The target is the head-to-tail stopper of Smoothievirus.

Target sequence: MIQRFEWTEIADEVTGDEPQGYRTTEGPVLVQLVDRLSAGFSDEVTRVYRVVFASGVVKHYRVGGWRDSYEAEFNVDTVTEVTPREVIAYEWEDA

Starting minibinder sequence: MERLNPIKVEDGIYALVEKDPEDPSRLKVVYIFEPDDPEKVIQVELSFFDSKEELIEALKSIVKKLESQ

Computed backbone of the complex, before any changes:
């Protein structure tokens, strides 16, 4: 299991679209930010990361936490394994 | 926690590369990841490259060989 202190470093560094590799207590992983779920208030941040483990297993984690303007680190409060759910959306065009 | 900088080999294919602990002038490839459509990560140990370009060409050859199986 990827530890909280490892998630704190991941969340602080992986903020863009490019994937990043880490050697964790679970071994080498490739981590990619795939979604940002911000509420509009700047202190709380929720993100979804895709993690590929050395075994080939792929998992997604919703990471919730906070960062203020004075700290160098993102503070991780919650980490929850999640799965993607496909949704169907319609756009309406003039006839 | 040690950062393993990924090298993009092709779209959706990345390699994690680290320096050889026995020779800092060498590069060792630890894993090739296919995060877009893989159930498996391929572990490959390659050593000694003079440049990033040489490393990328070697990785492309490995991927092509695996795809031809």
């Amino acid at each position: 299991m990827i530890q909280r202190f490892e998630w704190t470093e991941i969340a602080d560094e992986v903020t863009g679209d490019e994937p990043q590799g880490y050697r964790t207590t679970e071994g080498p992983v490739l981590v990619q930010l795939v979604d940002r779920l911000s509420a509009g208030f700047s202190d709380e941040v929720t993100r979804v990361y895709r993690v590929v483990f050395a075994s080939g297993v792929v998992k997604h984690y919703r990471v919730g936490g906070w960062r203020d303007s004075y700290e160098a680190e993102f503070n991780v409060d919650t980490v929850t394994e999640v799965t993607p759910r496909e949704v169907i959306a319609y756009e309406w065009e003039d006839a | 926690m040690e950062r393993l900088n990924p090298i993009k080999v092709e779209d959706g294919i990345y390699a994690l590369v680290e320096k050889d602990p026995e020779d800092p002038s060498r590069l060792k490839v630890v894993y090739i990841f296919e995060p877009d459509d893989p159930e498996k990560v391929i572990q490959v140990e390659l050593s000694f490259f003079d440049s990033k370009e040489e490393l990328i060409e070697a990785l492309k050859s490995i991927v092509k060989k695996l795809e031809s199986q």

All structures and effects described here are computed predictions, and none has been checked by experiment.

The first candidate carries Val41Asn, in a binder loop where the valine rests against target Gly56. The predicted effect is positive, and this becomes the working design. Asn41 has no stable target partner, while binder Leu16 gains contact with target Pro28 and binder Glu2 loses its salt bridge to target Arg23. A polar residue may suit this loop, but the contacts do not clearly explain the gain.

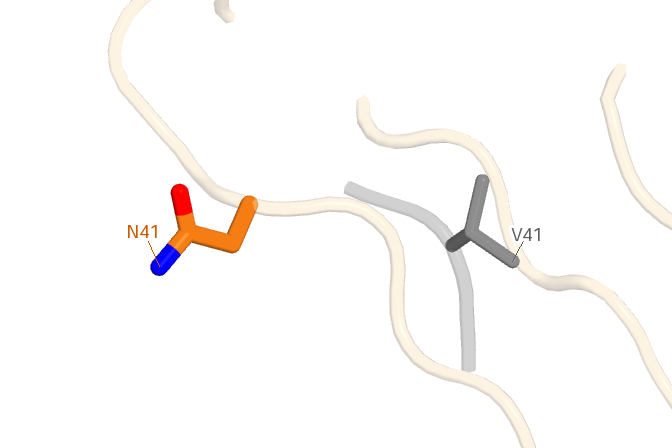
Val41Asn, with the old binder laid onto the new pose, the old side chain gray and the new one orange; target residues, otherwise blue, are too distant to be drawn. Dashes in these pictures mark polar contacts in a single prediction; the description keeps to bonds found in a majority of the models.

Leu4Val shortens a side chain in the binder's first strand. Leu4 makes a backbone hydrogen bond with target Gly21 and lies against Gly21, Tyr22, Arg23 and Pro28. The swap is predicted to be strongly deleterious and is dropped. No reliable binding pose emerges, so the cause is unclear; the interface at this stage may depend on leucine's longer reach.

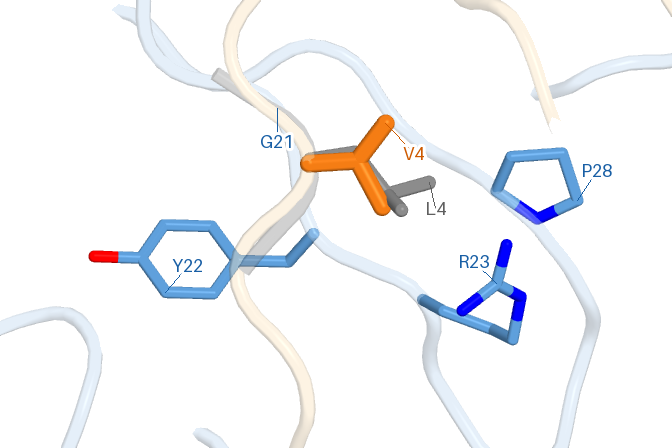
Leu4Val beside target Gly21, Tyr22, Arg23 and Pro28.

In the binder's fourth strand, Ile42Ala trims a residue that touches target Val52 and Val58. This is predicted to boost binding and joins the working design. Ala42 gives up those contacts and forms a backbone hydrogen bond with target Gly56. Binder Asn41 now also meets Gly56, binder Glu39 reaches target Pro84, and the backbone of binder Pro38 hydrogen-bonds to target Arg50. Removing bulk probably lets the two main chains come close enough to pair.

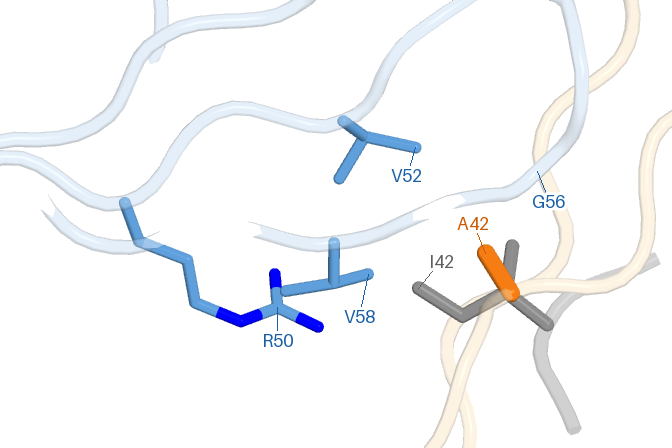
Ile42Ala with target Arg50, Val52, Gly56 and Val58.

The next candidate is Leu4Val/Glu34Ile. Binder Leu4 spans target Gly21 to Arg23 and Pro28, and the binder's loop residue Glu34 forms a salt bridge with target Arg50. The pair is predicted to be neutral and is not adopted. Val4 keeps the backbone bond but misses Pro28, and binder Met1 loses its packing against target Glu9 and Thr24. Ile34 trades the salt bridge for nonpolar contact with target Arg50 and Val52, so gains and losses may cancel.

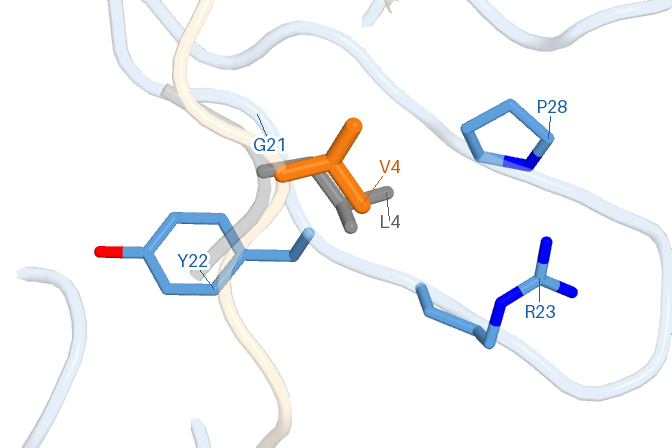
The Leu4Val swap of this pair, with target Gly21, Tyr22, Arg23 and Pro28.

Leu4Val is then made alone in the same working design, where the leucine touches target Gly21, Tyr22, Arg23 and Pro28. The predicted effect is negative, and leucine stays. Valine again falls short of Pro28, binder Met1 loses the same packing, and binder Asn5 loses a hydrogen bond to target Gln20. Comparison with the preceding candidate suggests that Glu34Ile offsets a cost of valine in this background.

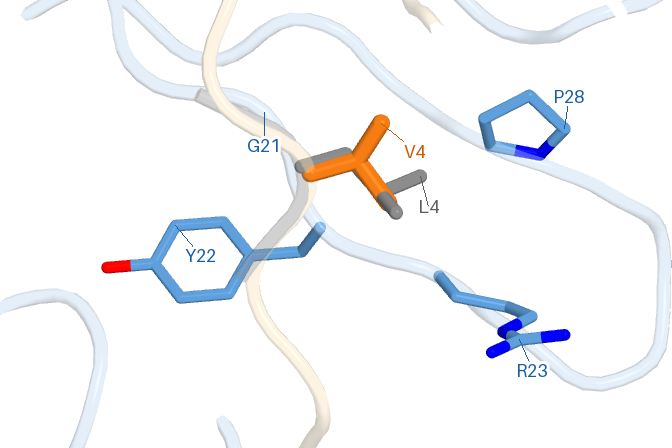
Leu4Val alone, facing target Gly21, Tyr22, Arg23 and Pro28.

Met1Lys/Pro6Met alters the binder's N-terminus and first strand. Met1 nestles among target Glu6, Glu9, Ile10, Tyr22 and Thr24, while Pro6 touches target Gln20 and Leu30. Together the swaps are predicted to diminish binding sharply, and neither is kept. Both new residues only graze the target, and the salt bridge from binder Arg3 to target Glu13 disappears. Despite the nearby glutamates, lysine may be a poor substitute for methionine's nonpolar surface, though either swap could be responsible.

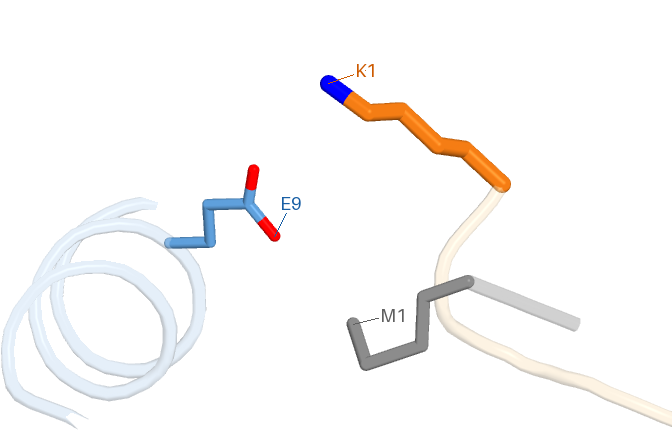
Met1Lys near target Glu9, with the old binder superimposed on the new pose.

Arg3Lys exchanges one basic residue for another in the binder's first strand, where arginine pairs with target Glu13 and leans on Tyr22. The swap is predicted to be neutral, so Arg3 remains. Lysine preserves both interactions and also touches target Gln20, suggesting that a positive charge on a long, flexible side chain is sufficient here.

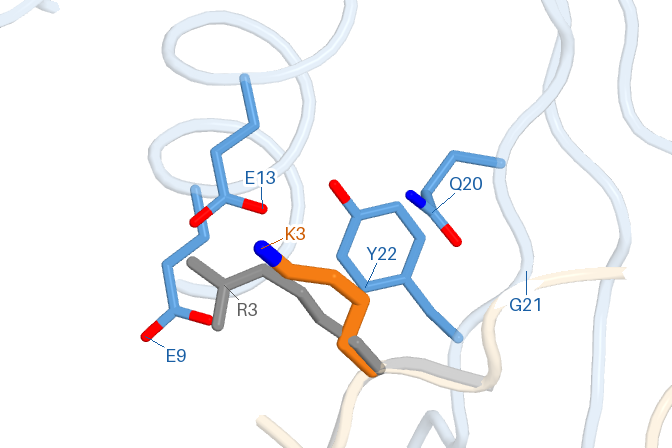
Arg3Lys among target Glu9, Glu13, Gln20, Gly21 and Tyr22.

Leu4Pro/Glu39Thr/Asn41Pro/Ser68Ala is spread across the binder. Leu4 pairs with the backbone of target Gly21, and Glu39 touches target Pro84. Asn41 now lies against target Gly56 and Val57 and hydrogen-bonds to the Val58 backbone, while the binder's helical Ser68 has no lasting contact. The predicted effect is strongly negative, and the candidate is discarded. It cannot be placed on the target with confidence. Proline lacks a backbone amide hydrogen and restricts the chain, so it plausibly disrupts hydrogen bonding at position 4, position 41 or both.

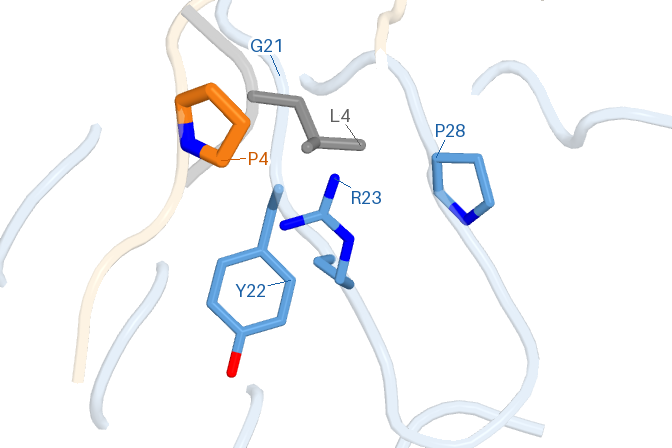
Leu4Pro with target Gly21, Tyr22, Arg23 and Pro28.

Asp50Asn removes a charge from a binder loop residue that makes no persistent contact with the target. Predicted binding is essentially unchanged, and the working design keeps aspartate. Asparagine finds no partner either, which probably explains the indifference.

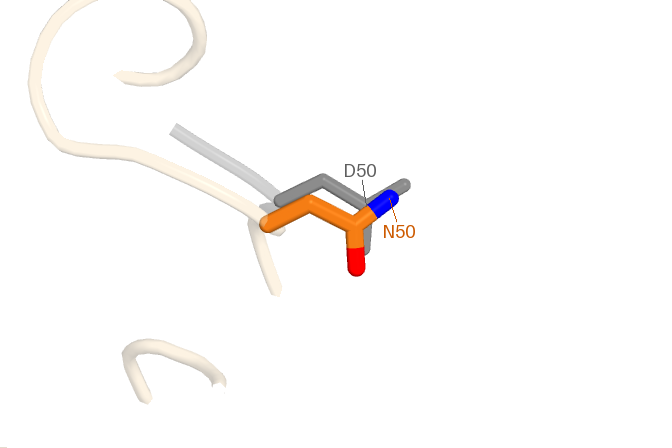
Asp50Asn, with no target residue near enough to be shown.

In the binder's third strand, Ile32Asn replaces a side chain seated on target Leu30 and Val52. The swap is predicted to be highly deleterious and is rejected. No dependable pose remains. Those target residues offer a hydrophobic surface, and covering it with an amide likely costs hydrogen bonds to water without supplying replacements.

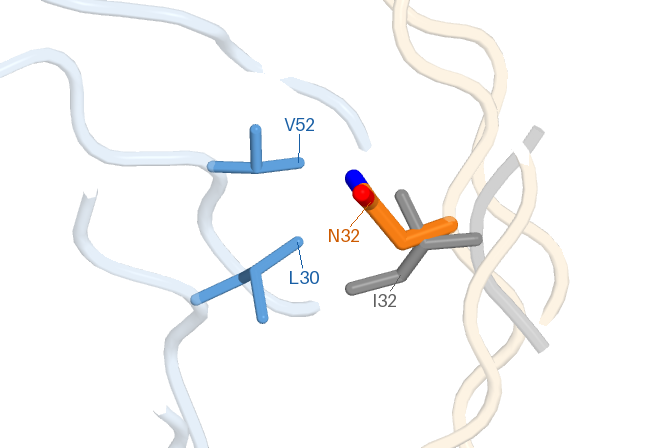
Ile32Asn opposite target Leu30 and Val52.

Pro6Val/Ile62Leu combines a swap in the binder's first strand, where proline touches target Gln20 and Leu30, with one in its helix, where isoleucine has no stable target contact. The combination is predicted to be beneficial, and both swaps are carried forward. Val6 keeps proline's partners, and Leu62 stays off the interface. Binder Arg3 replaces Asn5 in hydrogen-bonding to target Gln20, and binder Pro21 reaches target Arg23. Valine's preference for strands may help, although its contribution cannot be separated from that of Leu62.

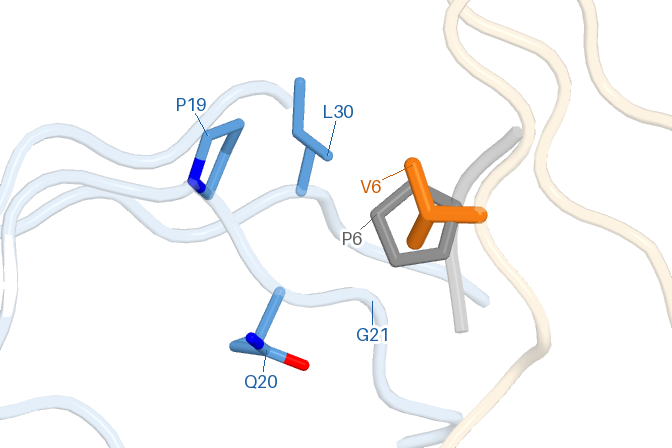
Pro6Val alongside target Pro19, Gln20, Gly21 and Leu30.

Val44Tyr puts an aromatic ring in the binder's fourth strand, where valine meets target Ala54 and Gly56. Predicted binding falls steeply, so valine is retained. Tyrosine touches target Ala54 and Ser55, and binder Ala42 now lies against Gly56 in its place. As the gain from Ile42Ala also suggests, this turn of the target may leave little room for bulk.

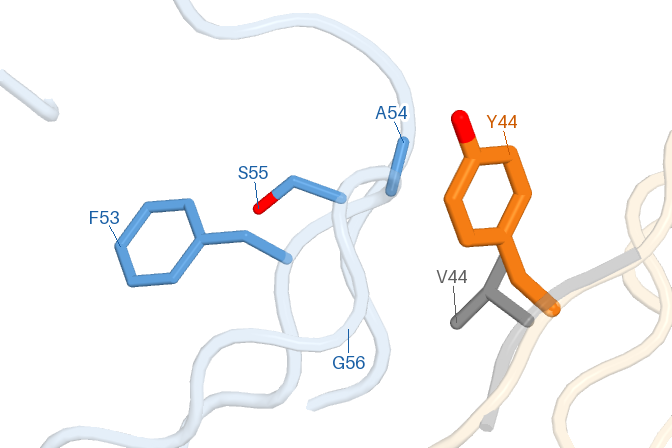
Val44Tyr beside target Phe53, Ala54, Ser55 and Gly56.

Leu4Val is next applied to the working design containing Val6 and Leu62, in which Leu4 still contacts target Gly21, Tyr22, Arg23 and Pro28. Here the swap is predicted to be neutral, and it is not taken up. Valine now keeps all of leucine's partners, including Pro28, although binder Met1 loses its packing against target Glu9. The neighboring Val6 may position the strand so that a shorter side chain suffices.

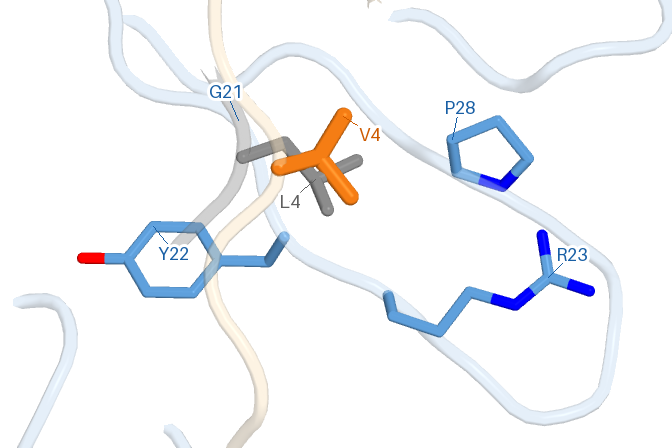
Leu4Val in this candidate, with target Gly21, Tyr22, Arg23 and Pro28.

Tyr14Met/Lys28Glu/Lys40Met/Ala42Thr affects three binder strands and a loop. Tyr14 covers target Pro19 and Leu30, Lys28 sits near the like-charged target Arg23, Lys40 brushes target Val58, and Ala42 pairs with the backbone of target Gly56. The set is predicted to diminish binding greatly and is abandoned. The binder shifts, Met14 retains only Leu30, and the other new residues make no stable contact, so Glu28 forms no lasting salt bridge. Loss of the aromatic ring or of the Gly56 bond could contribute, but neither is tested alone.

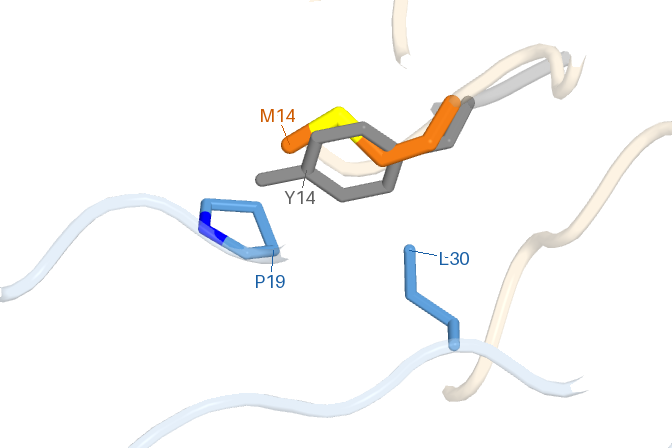
Tyr14Met with target Pro19 and Leu30.

Leu16Met changes a residue in the binder's second strand that lies across target Pro28, Val29 and Leu30. The predicted effect is strongly negative, leaving the working design as it is. Methionine touches the same residues, while the backbone of binder Pro38 loses its hydrogen bond to target Arg50. These contacts hardly account for so large a drop; branched leucine may simply fit more snugly than flexible methionine.

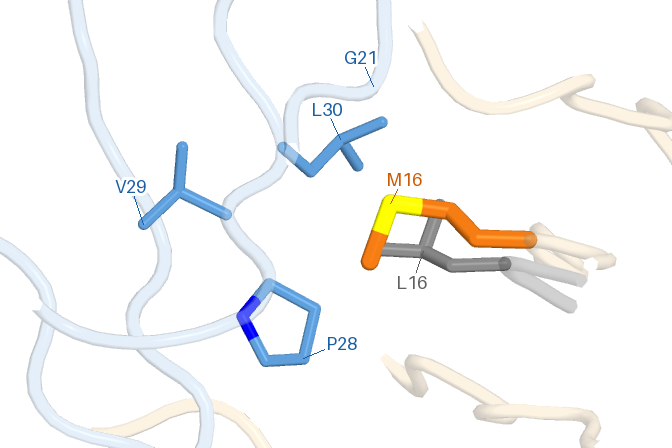
Leu16Met against target Gly21, Pro28, Val29 and Leu30.

Glu2His/Leu4Tyr alters binder residues in the first strand whose backbones pair with target Arg23 and Gly21, respectively, with the leucine also touching target Tyr22, Arg23 and Pro28. The candidate is predicted to be severely deleterious and is set aside. Both backbone bonds survive, but the binder moves: its Val6 and Leu16 leave target Leu30, and Leu16 also leaves Val29. The bulky tyrosine may lever the sheet out of position, though a role for His2 cannot be excluded.

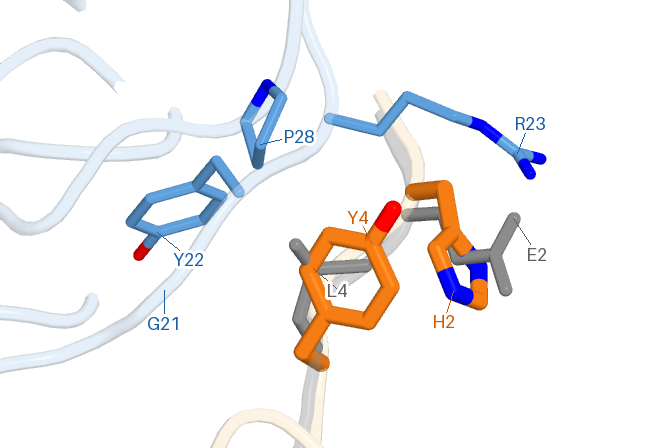
Glu2His/Leu4Tyr along target Gly21, Tyr22, Arg23 and Pro28.

Glu18Trp/Ile32Tyr/Glu34Tyr/Asn41Trp places aromatic residues across the binder's sheet and loop. Glu18 and Glu34 form salt bridges with target Arg23 and Arg50, respectively, Ile32 sits on target Leu30 and Val52, and Asn41 bonds to the backbone of target Val58. A large loss of binding is predicted, and none of the swaps is kept. Both salt bridges vanish, and Trp41 only skims target Gly56. Tyr32 gains a hydrogen bond to the backbone of target Pro28 but leaves Leu30. Collectively, the rings seem unable to replace matched charges and close packing.

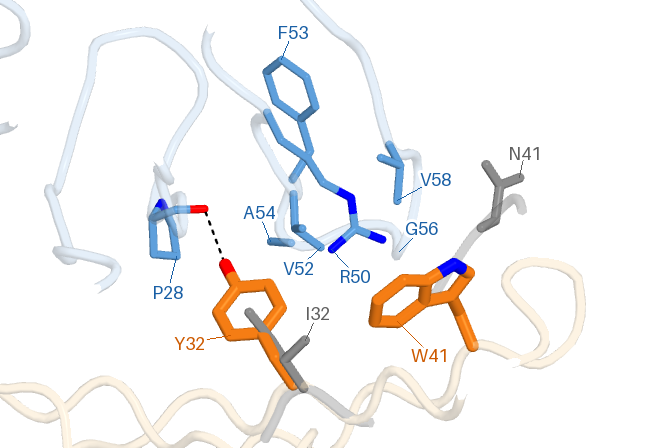
Ile32Tyr and Asn41Trp with target Pro28, Arg50, Val52, Phe53, Ala54, Gly56 and Val58.

In Leu4Val/Ile7Val/Glu39Ser/Glu57Ala, the binder's outgoing Leu4 touches target Gly21, Tyr22, Arg23 and Pro28, and its Glu39 touches target Pro84. Binder Ile7, in the first strand, and Glu57, in the helix, have no persistent target partners. The predicted effect is positive, and all four swaps enter the working design. Val4 keeps leucine's contacts, Ser39 scarcely reaches Pro84, and binder Met1 and Val44 lose packing against target Glu9 and Ala54, respectively. The contacts do not explain the gain. Since Leu4Val alone is neutral in this background, the benefit probably involves the other swaps.

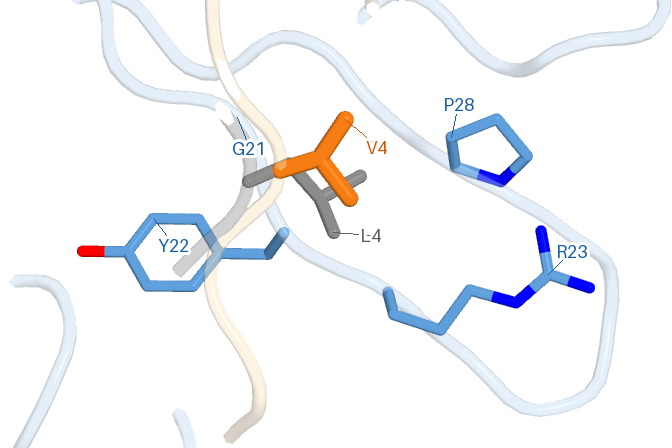
The Leu4Val swap of this set, with target Gly21, Tyr22, Arg23 and Pro28.

This candidate is the best overall, with a confidently modelled interface and predicted binding far better than that of the starting design. It carries Leu4Val/Pro6Val/Ile7Val/Glu39Ser/Val41Asn/Ile42Ala/Glu57Ala/Ile62Leu.

Final sequence: MERVNVVKVEDGIYALVEKDPEDPSRLKVVYIFEPDDPSKNAQVELSFFDSKEELIAALKSLVKKLESQ

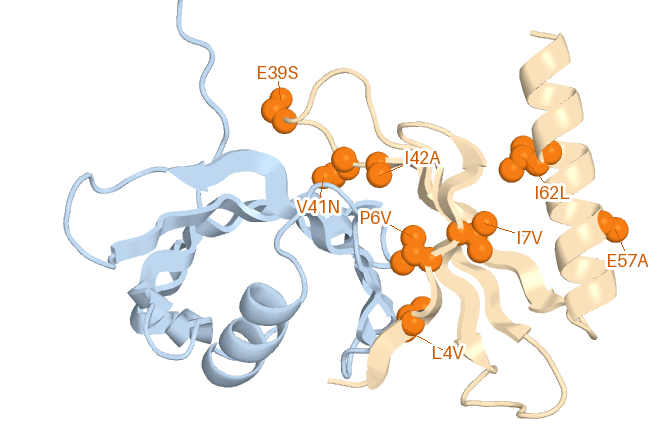
The final complex, with the target pale blue, the binder pale orange and side chains that differ from the start as orange spheres.

For this target, the predictions favor a binder that pairs backbones in two places: binder positions 2 and 4 with target Arg23 and Gly21, and binder position 42 with target Gly56. Position 4 suits leucine, or valine in backgrounds where it still reaches target Pro28. Near Gly56, the favored binder residues are modest in size, with asparagine at 41, alanine at 42 and valine at 44. Between these sites, binder Val6, Tyr14, Leu16 and Ile32 cover the hydrophobic surface formed by target Pro19, Pro28, Val29, Leu30 and Val52, and single swaps support branched aliphatic side chains at 16 and 32.

Around this core, the favored designs keep binder Met1 against the target helix, a basic residue at position 3 for target Glu13, and glutamates at 18 and 34 for target Arg23 and Arg50, although isoleucine also appears acceptable at 34. The predictions disfavor asparagine at 32, methionine at 16 and tyrosine at 44. Less certainly, because these come only in combinations, they also argue against lysine at 1 and against proline or large aromatic residues at 4 and 41.